Redesigning a minibinder against phosphoglycerate mutase from Companilactobacillus

Phosphoglycerate mutases move a phosphate group between positions on a small sugar-derived acid during glycolysis. This page follows a 93-residue minibinder as its side chains were changed against the enzyme from Companilactobacillus.

Target sequence: MKVRSMDDPTKIYFIRHGQTYFNYLQVMQGWSDTPLTESGHEQAFALGKKISQLGEFSNTIYCSDMNRSIQTCSEINQGLTEVGQKTLTIKPMPELREQFYGSFEGQPKKKIFKLVEDAMDEPEKMTPNDFQDNLASLDKSKLAETSAKFWERFSDVIKEIIISKESHKPILVVTHSAILTALVGTYAPELLDPIQPDNLSITTVEFAKFGFNPRVIEYNRIL

Starting design: MLSEEEARKIARKMLKEEGLEEFIKENPGFGFLSLNDNEVVVVLYEILDDPKKLLGAYLVIDKGSKEVKSLEVFKLESEEEVNEFFEFFGLKR

The predicted pose of the binder on its target:
């Protein structure tokens, strides 16, 4: 057991999972889940070979329970093994899932983005949270998440990760595009370019000792 | 299974064994909450003579084995930090 003094913020490296077939096909993928493409596997493995460039990090890598996230973590571990580095314990958590799009799951992204934009008076002023809330209001199934429901579960799981940490080293989290767009768009909108982060990009965020007050240090870095 | 009373006893013993009694002394404030299916968090704290300062510790304990997995100690030196602490752990002031 290690005694720690909690004087520093918790640093998290958020990694967007590798390319999936729905990414390649430009299809809405929230809780729907398609495998990584061959390129997605290759790029995640390559990241694993390079990820020690970030310096030291915790021995646990967190991800959603979606297979695309777990596959990404597995490929990162294979890359670590390839370069003689110790592998990470993979910890899936359902609360780290992508935002849920309800009846829009599996539909073309361009179609759904246009549908949401056409329903708004001033679509050019739309935040990521506004997008999700308008999408949810248009979902006749009533299953799509509101932004408030997403933020409740996401803040709770980040709190659990912070409390559960076993060291003061930065933590790796494999995550999803709309989560990062919402996080950066809410807390550092000036950094949100591109609007969607690249697959396997790294977004660095610091969290206060006892507050959900994310400070975005860097967005969409490619190693 | 781990009761609140057992968790408090484990936490105080661990602080003594680590030489950290200075963080929690007589009758500390106390929090006990479920972290996940397998773990609980025990929080011990003392508001100092300056009402905007706080000494505290929290421990993560495995419900089944009763093993202390981690111990964090901290000193809070502003009203904002103290308010954030109470909110973060769902504690009443």
């Amino acid at each position: 057991m290690k005694v720690r003094s909690m004087d520093d913020p918790t640093k998290i490296y958020f990694i967007r999972h590798g390319q999936t077939y729905f990414n390649y096909l430009q299809v809405m993928q929230g809780w729907s889940d398609t495998p990584l493409t061959e390129s997605g596997h290759e790029q995640a493995f390559a990241l694993g070979k390079k990820i020690s460039q970030l310096g030291e990090f915790s021995n646990t890598i967190y991800c959603s329970d979606m297979n695309r996230s777990i596959q990404t973590c597995s490929e990162i571990n294979q890359g670590l093994t390839e370069v003689g580095q110790k592998t990470l314990t993979i910890k899936p958590m359902p609360e780290l899932r992508e935002q849920f799009y309800g009846s829009f799951e599996g539909q073309p992204k361009k179609k759904i983005f246009k549908l949401v934009e056409d329903a708004m008076d001033e679509p050019e002023k739309m935040t990521p949270n506004d997008f999700q809330d308008n999408l949810a209001s248009l979902d006749k199934s009533k299953l799509a998440e509101t932004s408030a429901k997403f933020w409740e579960r996401f803040s709770d799981v980040i709190k659990e990760i912070i409390i559960s940490k076993e060291s003061h080293k930065p933590i790796l989290v494999v995550t999803h595009s709309a989560i990062l767009t919402a996080l950066v768009g809410t807390y550092a909108p000036e950094l949100l370019d591109p609007i969607q982060p690249d697959n396997l990009s790294i977004t660095t965020v610091e969290f206060a000792k006892f507050g959900f007050n994310p400070r975005v240090i860097e967005y969409n870095r490619i190693l | 299974m781990l009761s609140e009373e057992e968790a408090r006893k484990i936490a105080r013993k661990m602080l003594k064994e680590e030489g950290l009694e200075e963080f929690i002394k007589e009758n500390p404030g106390f929090g006990f909450l479920s972290l996940n299916d397998n773990e609980v968090v025990v929080v011990l704290y003392e508001i100092l003579d300056d009402p905007k300062k706080l000494l505290g510790a929290y421990l993560v304990i495995d419900k089944g084995s009763k093993e202390v997995k981690s111990l964090e100690v901290f000193k809070l030196e502003s009203e904002e930090e103290v308010n954030e602490f109470f909110e973060f752990f769902g504690l009443k002031r």

The starting design sat against three neighboring parts of the target: the loop at its very start (Met1 to Met6), a helix with the loop after it (Lys159 to His168), and a loop near its end (Ala208 to Gly211). The binder's strand 4 ran beside the first loop, where the backbones of Leu71 and Val73 bonded to the backbones of the target's Arg4 and Met6. Glu72, between them, paired its charge with the target's Arg4. Leu35, Asn36 and Tyr58, on other strands, faced the target's helix. From the binder's helix 2, Phe85, Phe88 and Phe89 lay against the target's Phe210, while Glu81 paired with its Lys209. Helix 1 added Met14 and Glu18 beside the target's Met1.

Every structure and ranking here is a prediction model's opinion of the interface; nothing was measured at the bench. Each round began from the parent sequence, meaning the best design so far, and its swaps were kept only if the result ranked higher.

1. The first round paired p.Asn36Lys with p.Val73Met. In the parent sequence, Asn36 on strand 1 hydrogen-bonded to the target's Glu160, and Val73 on strand 4 lay against the target's Ser5 while its backbone bonded to Arg4 and Met6. The double variant was far inferior by the score, so the parent sequence stayed. Lys36 reached the target's Glu95 and still rested on Glu160, and Met73 kept its backbone bonds but lost Ser5. Leu35 also lost its contact with Glu160. The long, flexible new side chains may have disturbed the local packing, though the pair cannot be separated.

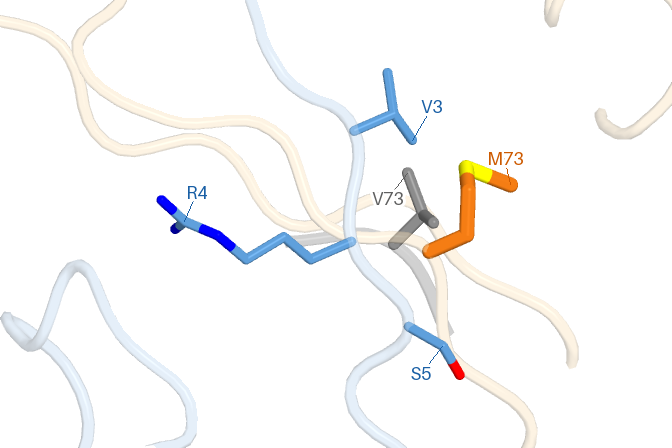
Close-up of p.Val73Met, with the old side chain in gray, the new one in orange and the target's Val3, Arg4 and Ser5 in blue. The close-ups each come from a single predicted structure, whose polar contacts are dashed; the discussion ignores those that don't recur across predictions.

2. Next came p.Leu35Ser, on strand 1, where the leucine had lain against the target's Glu160 and Ile163. The variant was predicted to bind much more weakly and was dropped. The model found no settled placement for Ser35 against the target. Serine is small and polar, so it probably could not replace leucine's greasy contact with Ile163.

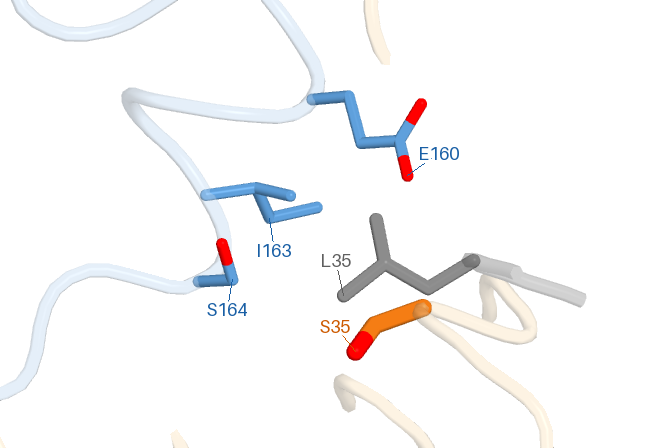
Close-up of p.Leu35Ser beside the target's Glu160, Ile163 and Ser164.

3. This round tested p.Phe88Ala on helix 2. The phenylalanine's ring covered the target's Lys159, Ile163 and Phe210, and its backbone bonded to Lys159. With alanine, the design ranked far lower, and the parent sequence was retained. Ala88 touched only Phe210. Tyr58 gained a side-chain bond to the backbone of the target's Ile163, and Asn36 settled against Glu160, but these gains did not make up the difference. The likely cause was the loss of a large aromatic surface.

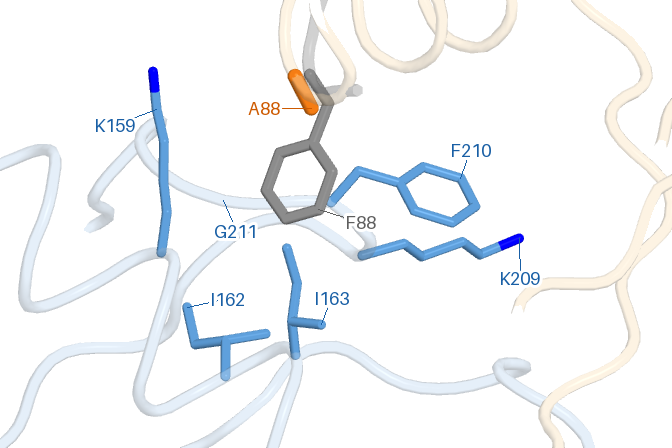
Close-up of p.Phe88Ala with the target's Lys159, Ile162, Ile163, Lys209, Phe210 and Gly211.

4. Here p.Leu71Ile was combined with p.Phe88Ala. Leu71, on strand 4, lay against the target's Met1 and Val3 and shared a backbone bond with Arg4; Phe88 held the contacts described in round 3. By the score, the pair was far inferior to the parent sequence, which stayed in place. Ile71 kept all of its predecessor's contacts, whereas Ala88 kept only the backbone bond to Lys159. Since p.Phe88Ala alone had done as badly, the missing ring probably explains much of the drop, but the effect of Ile71 remains unknown.

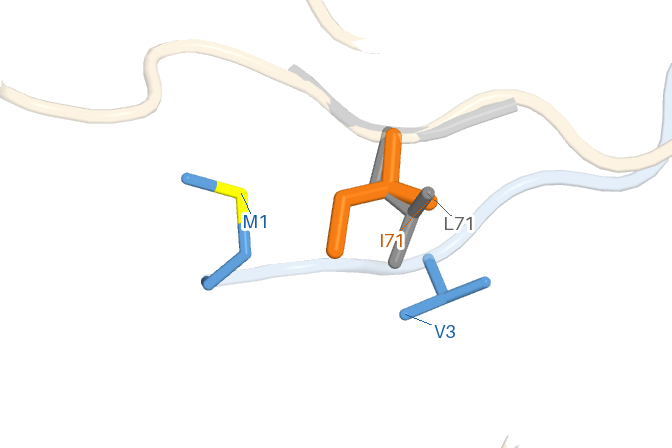
Close-up of p.Leu71Ile against the target's Met1 and Val3.

5. The swap p.Phe85Val changed another helix 2 phenylalanine, one that lay against the target's Phe210. Its predicted binding was far weaker, and the parent sequence did not change. Val85 still touched Phe210, so the contact was reduced rather than lost. Valine is smaller and has no ring, which probably left Phe210 less well covered.

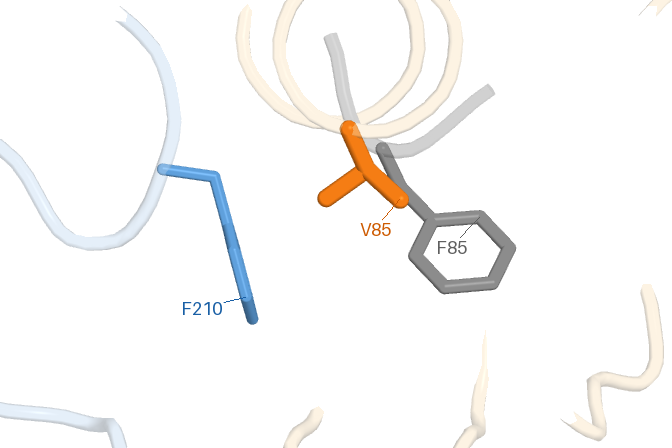
Close-up of p.Phe85Val facing the target's Phe210.

6. Two swaps were made together: p.Met14Leu on helix 1, where the methionine touched the target's Met1, and p.Phe88Tyr on helix 2, at the ring lying over Lys159, Ile163 and Phe210. The result ranked lower, by a plain but not extreme margin, and was not kept. Leu14 still met Met1, and Tyr88 still covered the same three target residues, but the backbone bond to Lys159 was gone. Tyrosine's extra hydroxyl may have fitted poorly in a largely greasy spot, though p.Met14Leu could also have contributed.

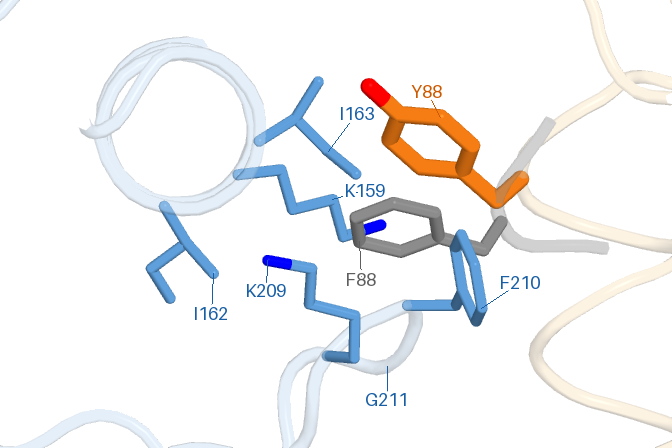
Close-up of p.Phe88Tyr with the target's Lys159, Ile162, Ile163, Lys209, Phe210 and Gly211.

7. The round joined p.Tyr58Arg to p.Leu71Ile. Tyr58, on strand 3, touched the target's Met6, Ile163 and Phe210, and Leu71 lay by Met1 and Val3. The double variant was predicted to bind far more weakly, leaving the parent sequence as it was. Neither new residue had a dependable position in the model. Placing a charged arginine among greasy target residues is a plausible cause, but the two swaps were not tested apart.

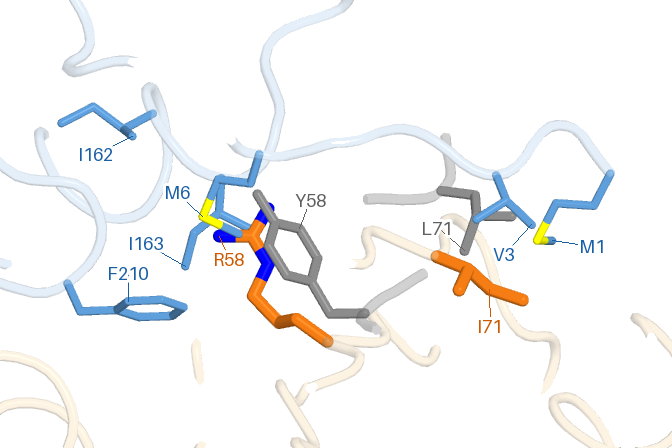
Close-up of p.Leu71Ile and p.Tyr58Arg with the target's Met1, Val3, Met6, Ile162, Ile163 and Phe210.

8. In p.Glu18Ala, a helix 1 glutamate that lay against the target's Met1 and Val3 was cut back to a methyl group. The variant ranked level with the parent sequence, which was kept because nothing had been gained. Ala18 made only a faint contact with Val3. The glutamate had no charged partner on the target, which may be why its loss cost so little.

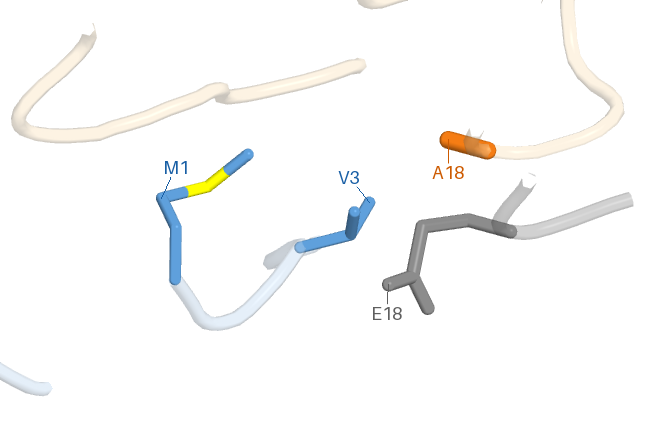
Close-up of p.Glu18Ala near the target's Met1 and Val3.

9. Position 85 was revisited with p.Phe85Asn, again replacing the ring that lay on the target's Phe210. The variant was far inferior by the score and went no further. Asn85 had no reliable placement at the interface. Its polar side chain was probably a poor partner for the aromatic Phe210.

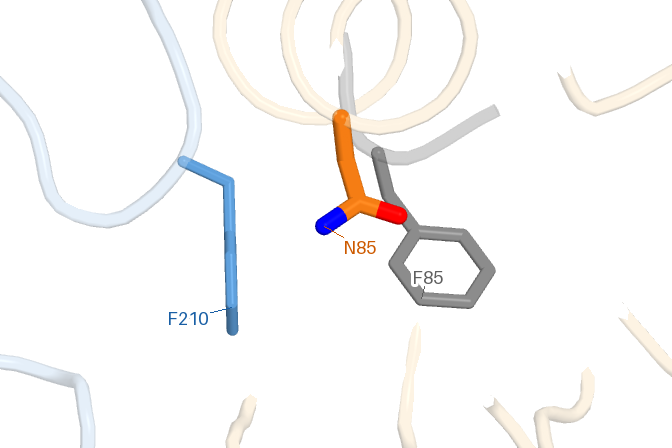
Close-up of p.Phe85Asn facing the target's Phe210.

10. The swaps were p.Glu72Gln on strand 4 and p.Phe89Met on helix 2. Glu72 paired its charge with the target's Arg4, and Phe89 lay against Ile163 and Phe210. Together they ranked far lower, so the parent sequence carried on. Gln72 stayed beside Arg4 and its side chain bonded to the backbone of the target's Lys165, but the charge pair was lost. Met89 held no steady contact with the target. Losing both a charge pair and an aromatic contact fits the drop, without showing which mattered more.

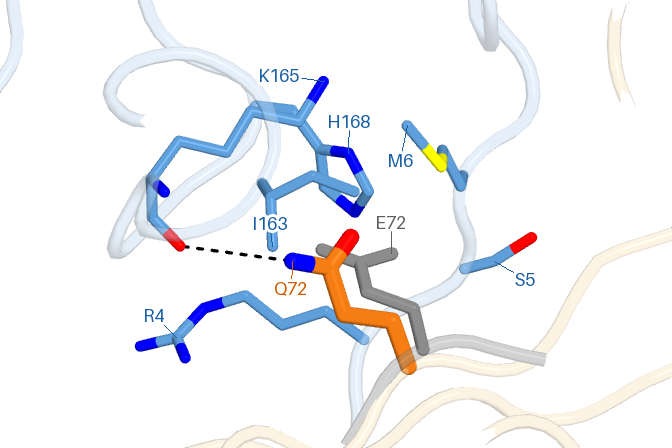
Close-up of p.Glu72Gln with the target's Arg4, Ser5, Met6, Ile163, Lys165 and His168.

11. Another pair brought p.Ser70Glu on strand 4 together with p.Phe88Ile on helix 2. Ser70 only grazed the target's Met1, Lys2 and Ile163, while Phe88 covered Lys159, Ile163 and Phe210. The variant was predicted to bind far more weakly and was set aside. The model placed neither new residue with any confidence. Isoleucine is greasy but lacks the flat ring, which may have counted against it; the added charge at position 70 may have done harm as well.

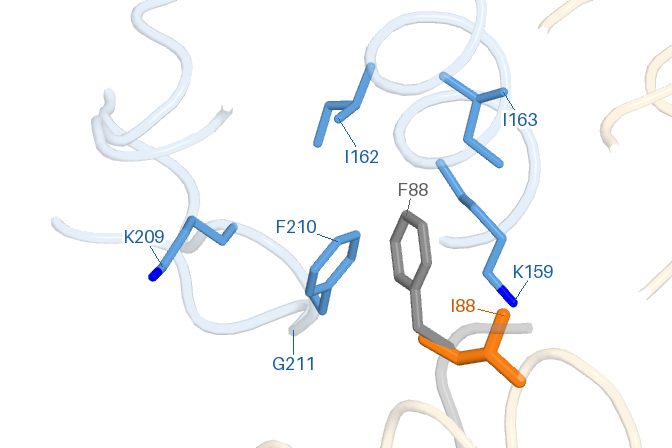
Close-up of p.Phe88Ile, laid onto the earlier design's pose, with the target's Lys159, Ile162, Ile163, Lys209, Phe210 and Gly211.

12. This time p.Leu76Phe on strand 4 accompanied p.Phe88Leu on helix 2. Leu76 touched the target's Phe210, which Phe88 also contacted along with Lys159 and Ile163. By the score the pair was far inferior, and the parent sequence stood. Both new side chains lacked a trustworthy position. One swap added bulk near Phe210 and the other removed it, so a mismatch in shape is likely, but the contacts do not show where it began.

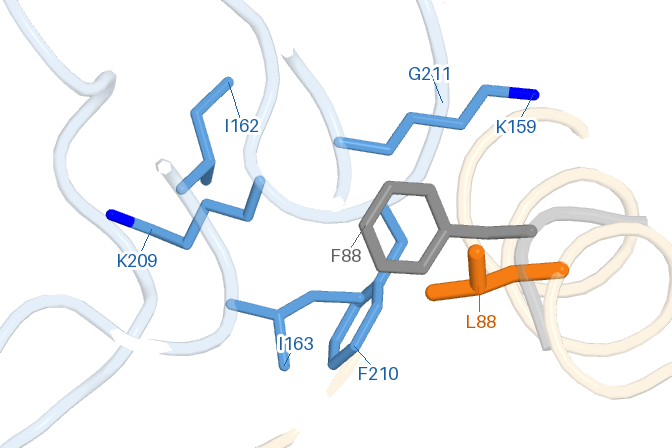
Close-up of p.Phe88Leu with the target's Lys159, Ile162, Ile163, Lys209, Phe210 and Gly211.

13. The swap p.Phe74His, on strand 4, was made alongside p.Phe88Ala. Both phenylalanines lay against the target's Phe210, and Phe88 also met Lys159 and Ile163. The design ranked far lower, and neither swap was kept. His74 and Ala88 were both without a clear pose. Two greasy aromatic contacts had been weakened at once, and p.Phe88Ala had already ranked far lower by itself, so the share owed to His74 cannot be judged.

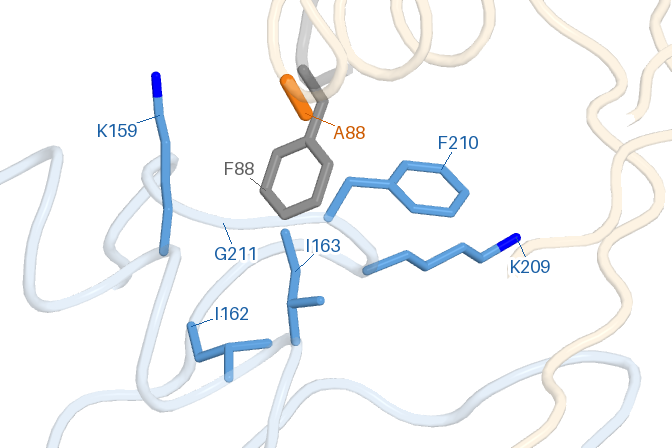
Close-up of p.Phe88Ala with the target's Lys159, Ile162, Ile163, Lys209, Phe210 and Gly211.

14. The single swap p.Val73Thr returned to strand 4, where the valine touched the target's Ser5 and its backbone bonded to Arg4 and Met6. The variant was superior by the score and became the new parent sequence. Thr73 kept both backbone bonds but no longer lay against Ser5, and the backbone of the binder's Lys75 gained a bond to the target's Lys209. Threonine is close to valine in size, but polar, which may suit this strand. The contacts do not show its hydroxyl at work, so the explanation is tentative.

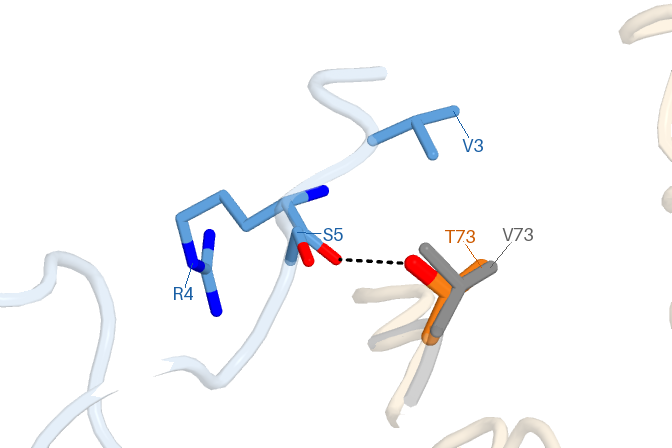
Close-up of p.Val73Thr with the target's Val3, Arg4 and Ser5.

15. Working from the Thr73 design, this round combined p.Asn36Asp on strand 1 with p.Lys69Arg on strand 4. Asn36 hydrogen-bonded to the target's Glu160, and Lys69 only brushed Met1. The pair was predicted to bind more weakly, and the Thr73 design remained the parent sequence. Arg69 gained a charge pair with the target's Glu166 and a side-chain bond to the backbone of Ser164. Asp36, however, placed a negative charge close to Glu160, and that repulsion may have outweighed the gains. Contacts from Glu18 to Met1 and from Tyr58 to Met6 were lost too.

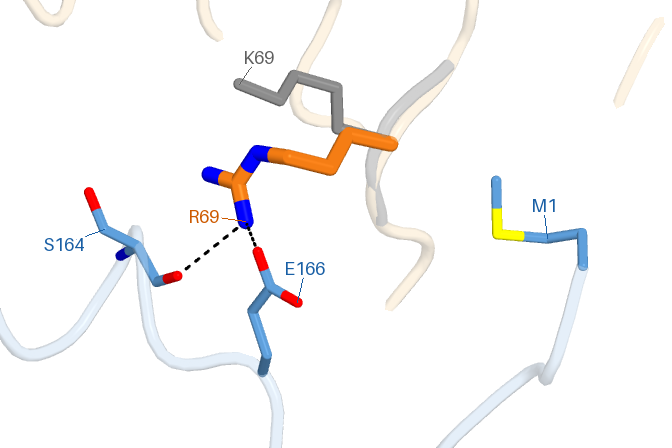
Close-up of p.Lys69Arg with the target's Met1, Ser164 and Glu166.

16. The next swaps were p.Leu35Ile on strand 1 and p.Glu39Arg on strand 2. Leu35 lay against the target's Glu160 and Ile163, and Glu39 just reached Ser164. The variant ranked far lower and was discarded. Ile35 kept Ile163 but lost Glu160, and Arg39 held no steady contact. Farther away, Glu72 lost its links to the target's Arg4 and His168, and Lys75 lost its bond to Lys209. The altered shape at position 35 may have shifted the fit, but the reversed charge at position 39 is an equally open possibility.

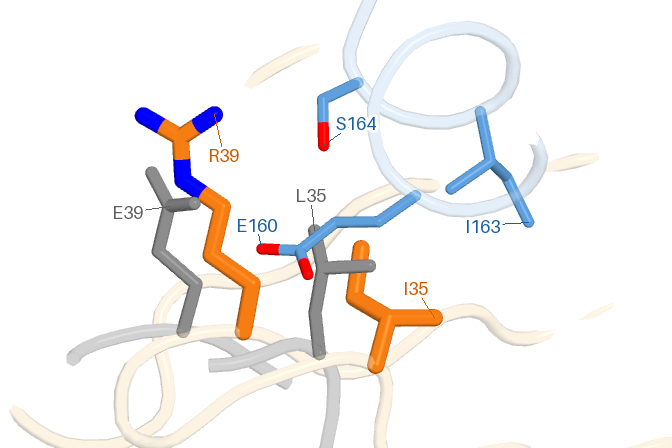
Close-up of p.Leu35Ile and p.Glu39Arg with the target's Glu160, Ile163 and Ser164.

17. Position 39 was then changed alone, with p.Glu39Lys replacing the glutamate that grazed the target's Ser164. It was inferior by the score, though not drastically, and the parent sequence held. Lys39 made no lasting contact with the target, and Glu18 lost its touch on Met1. Reversing the charge may have been unfavorable here, but such small contact changes do not fully explain the result.

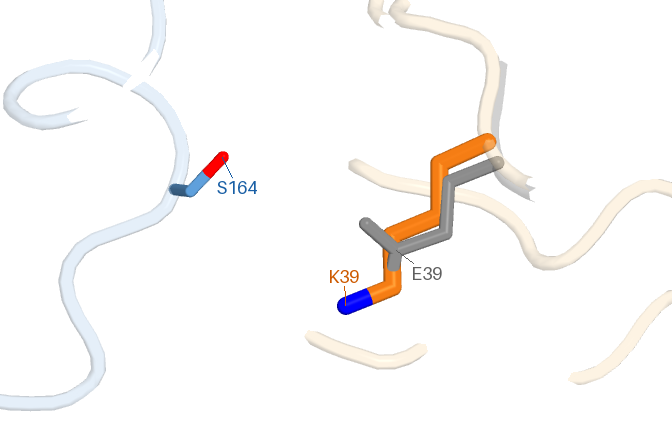
Close-up of p.Glu39Lys near the target's Ser164.

18. This round put p.Glu72Trp on strand 4 together with p.Glu77Lys in a nearby loop. In the parent sequence Glu72 paired with the target's Arg4 and also bonded to His168, while Glu77 touched nothing on the target. The double variant ranked higher, and both swaps were carried forward. Trp72 spread over the target's Arg4, Ser5, Met6, Lys165, Ser167 and His168, and its side chain bonded to the backbone of Lys165. Lys77 still made no contact. Lys75's bond to Lys209 and Glu84's contact with Gly211 disappeared. The broad aromatic surface of tryptophan probably more than replaced the lost charge pair, although a contribution from Lys77 cannot be excluded.

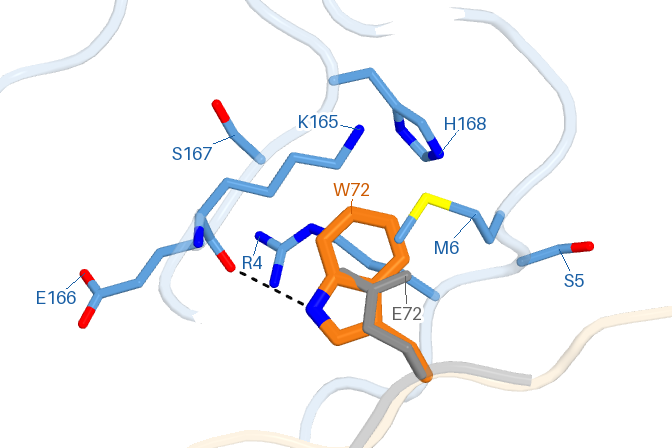
Close-up of p.Glu72Trp with the target's Arg4, Ser5, Met6, Lys165, Glu166, Ser167 and His168.

The best design overall therefore carried p.Val73Thr, p.Glu72Trp and p.Glu77Lys. It ranked far higher than the starting design, and its interface was modelled with confidence.

Final design: MLSEEEARKIARKMLKEEGLEEFIKENPGFGFLSLNDNEVVVVLYEILDDPKKLLGAYLVIDKGSKEVKSLWTFKLKSEEEVNEFFEFFGLKR

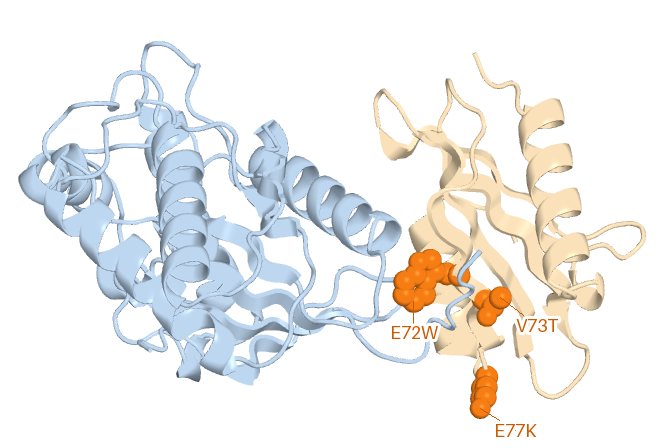
The whole final complex, with the target in pale blue, the binder in pale orange and the side chains that differ from the start as orange spheres.

What this target wants from a binder, as far as the predictions go, was a greasy, largely aromatic patch around its Phe210 and Ile163. They favored phenylalanine at binder position 85, where valine and asparagine each ranked far lower alone. They favored it at 88 too: alanine alone ranked far lower, and tyrosine, isoleucine and leucine also fell short, though always beside a second swap. Leucine was preferred at 35; serine failed there alone, while the case against isoleucine is clouded by its partner. Tyr58, Phe74, Leu76 and Phe89 appeared to support the same patch, but were changed only in pairs.

Along the target's opening loop, the predictions favored a strand whose backbone bonds to Arg4 and Met6, with threonine at 73. At 72, a broad aromatic side chain able to cover Arg4, Lys165 and His168 looked better than glutamate, with some doubt because Lys77 arrived in the same round. Asparagine remained the preferred choice at 36, facing Glu160, since both charged replacements ranked lower, each with a partner. Glu18 seemed dispensable. The predictions advised against small or polar replacements at 35 and 85, loss of the ring at 88, and positive charge at 39.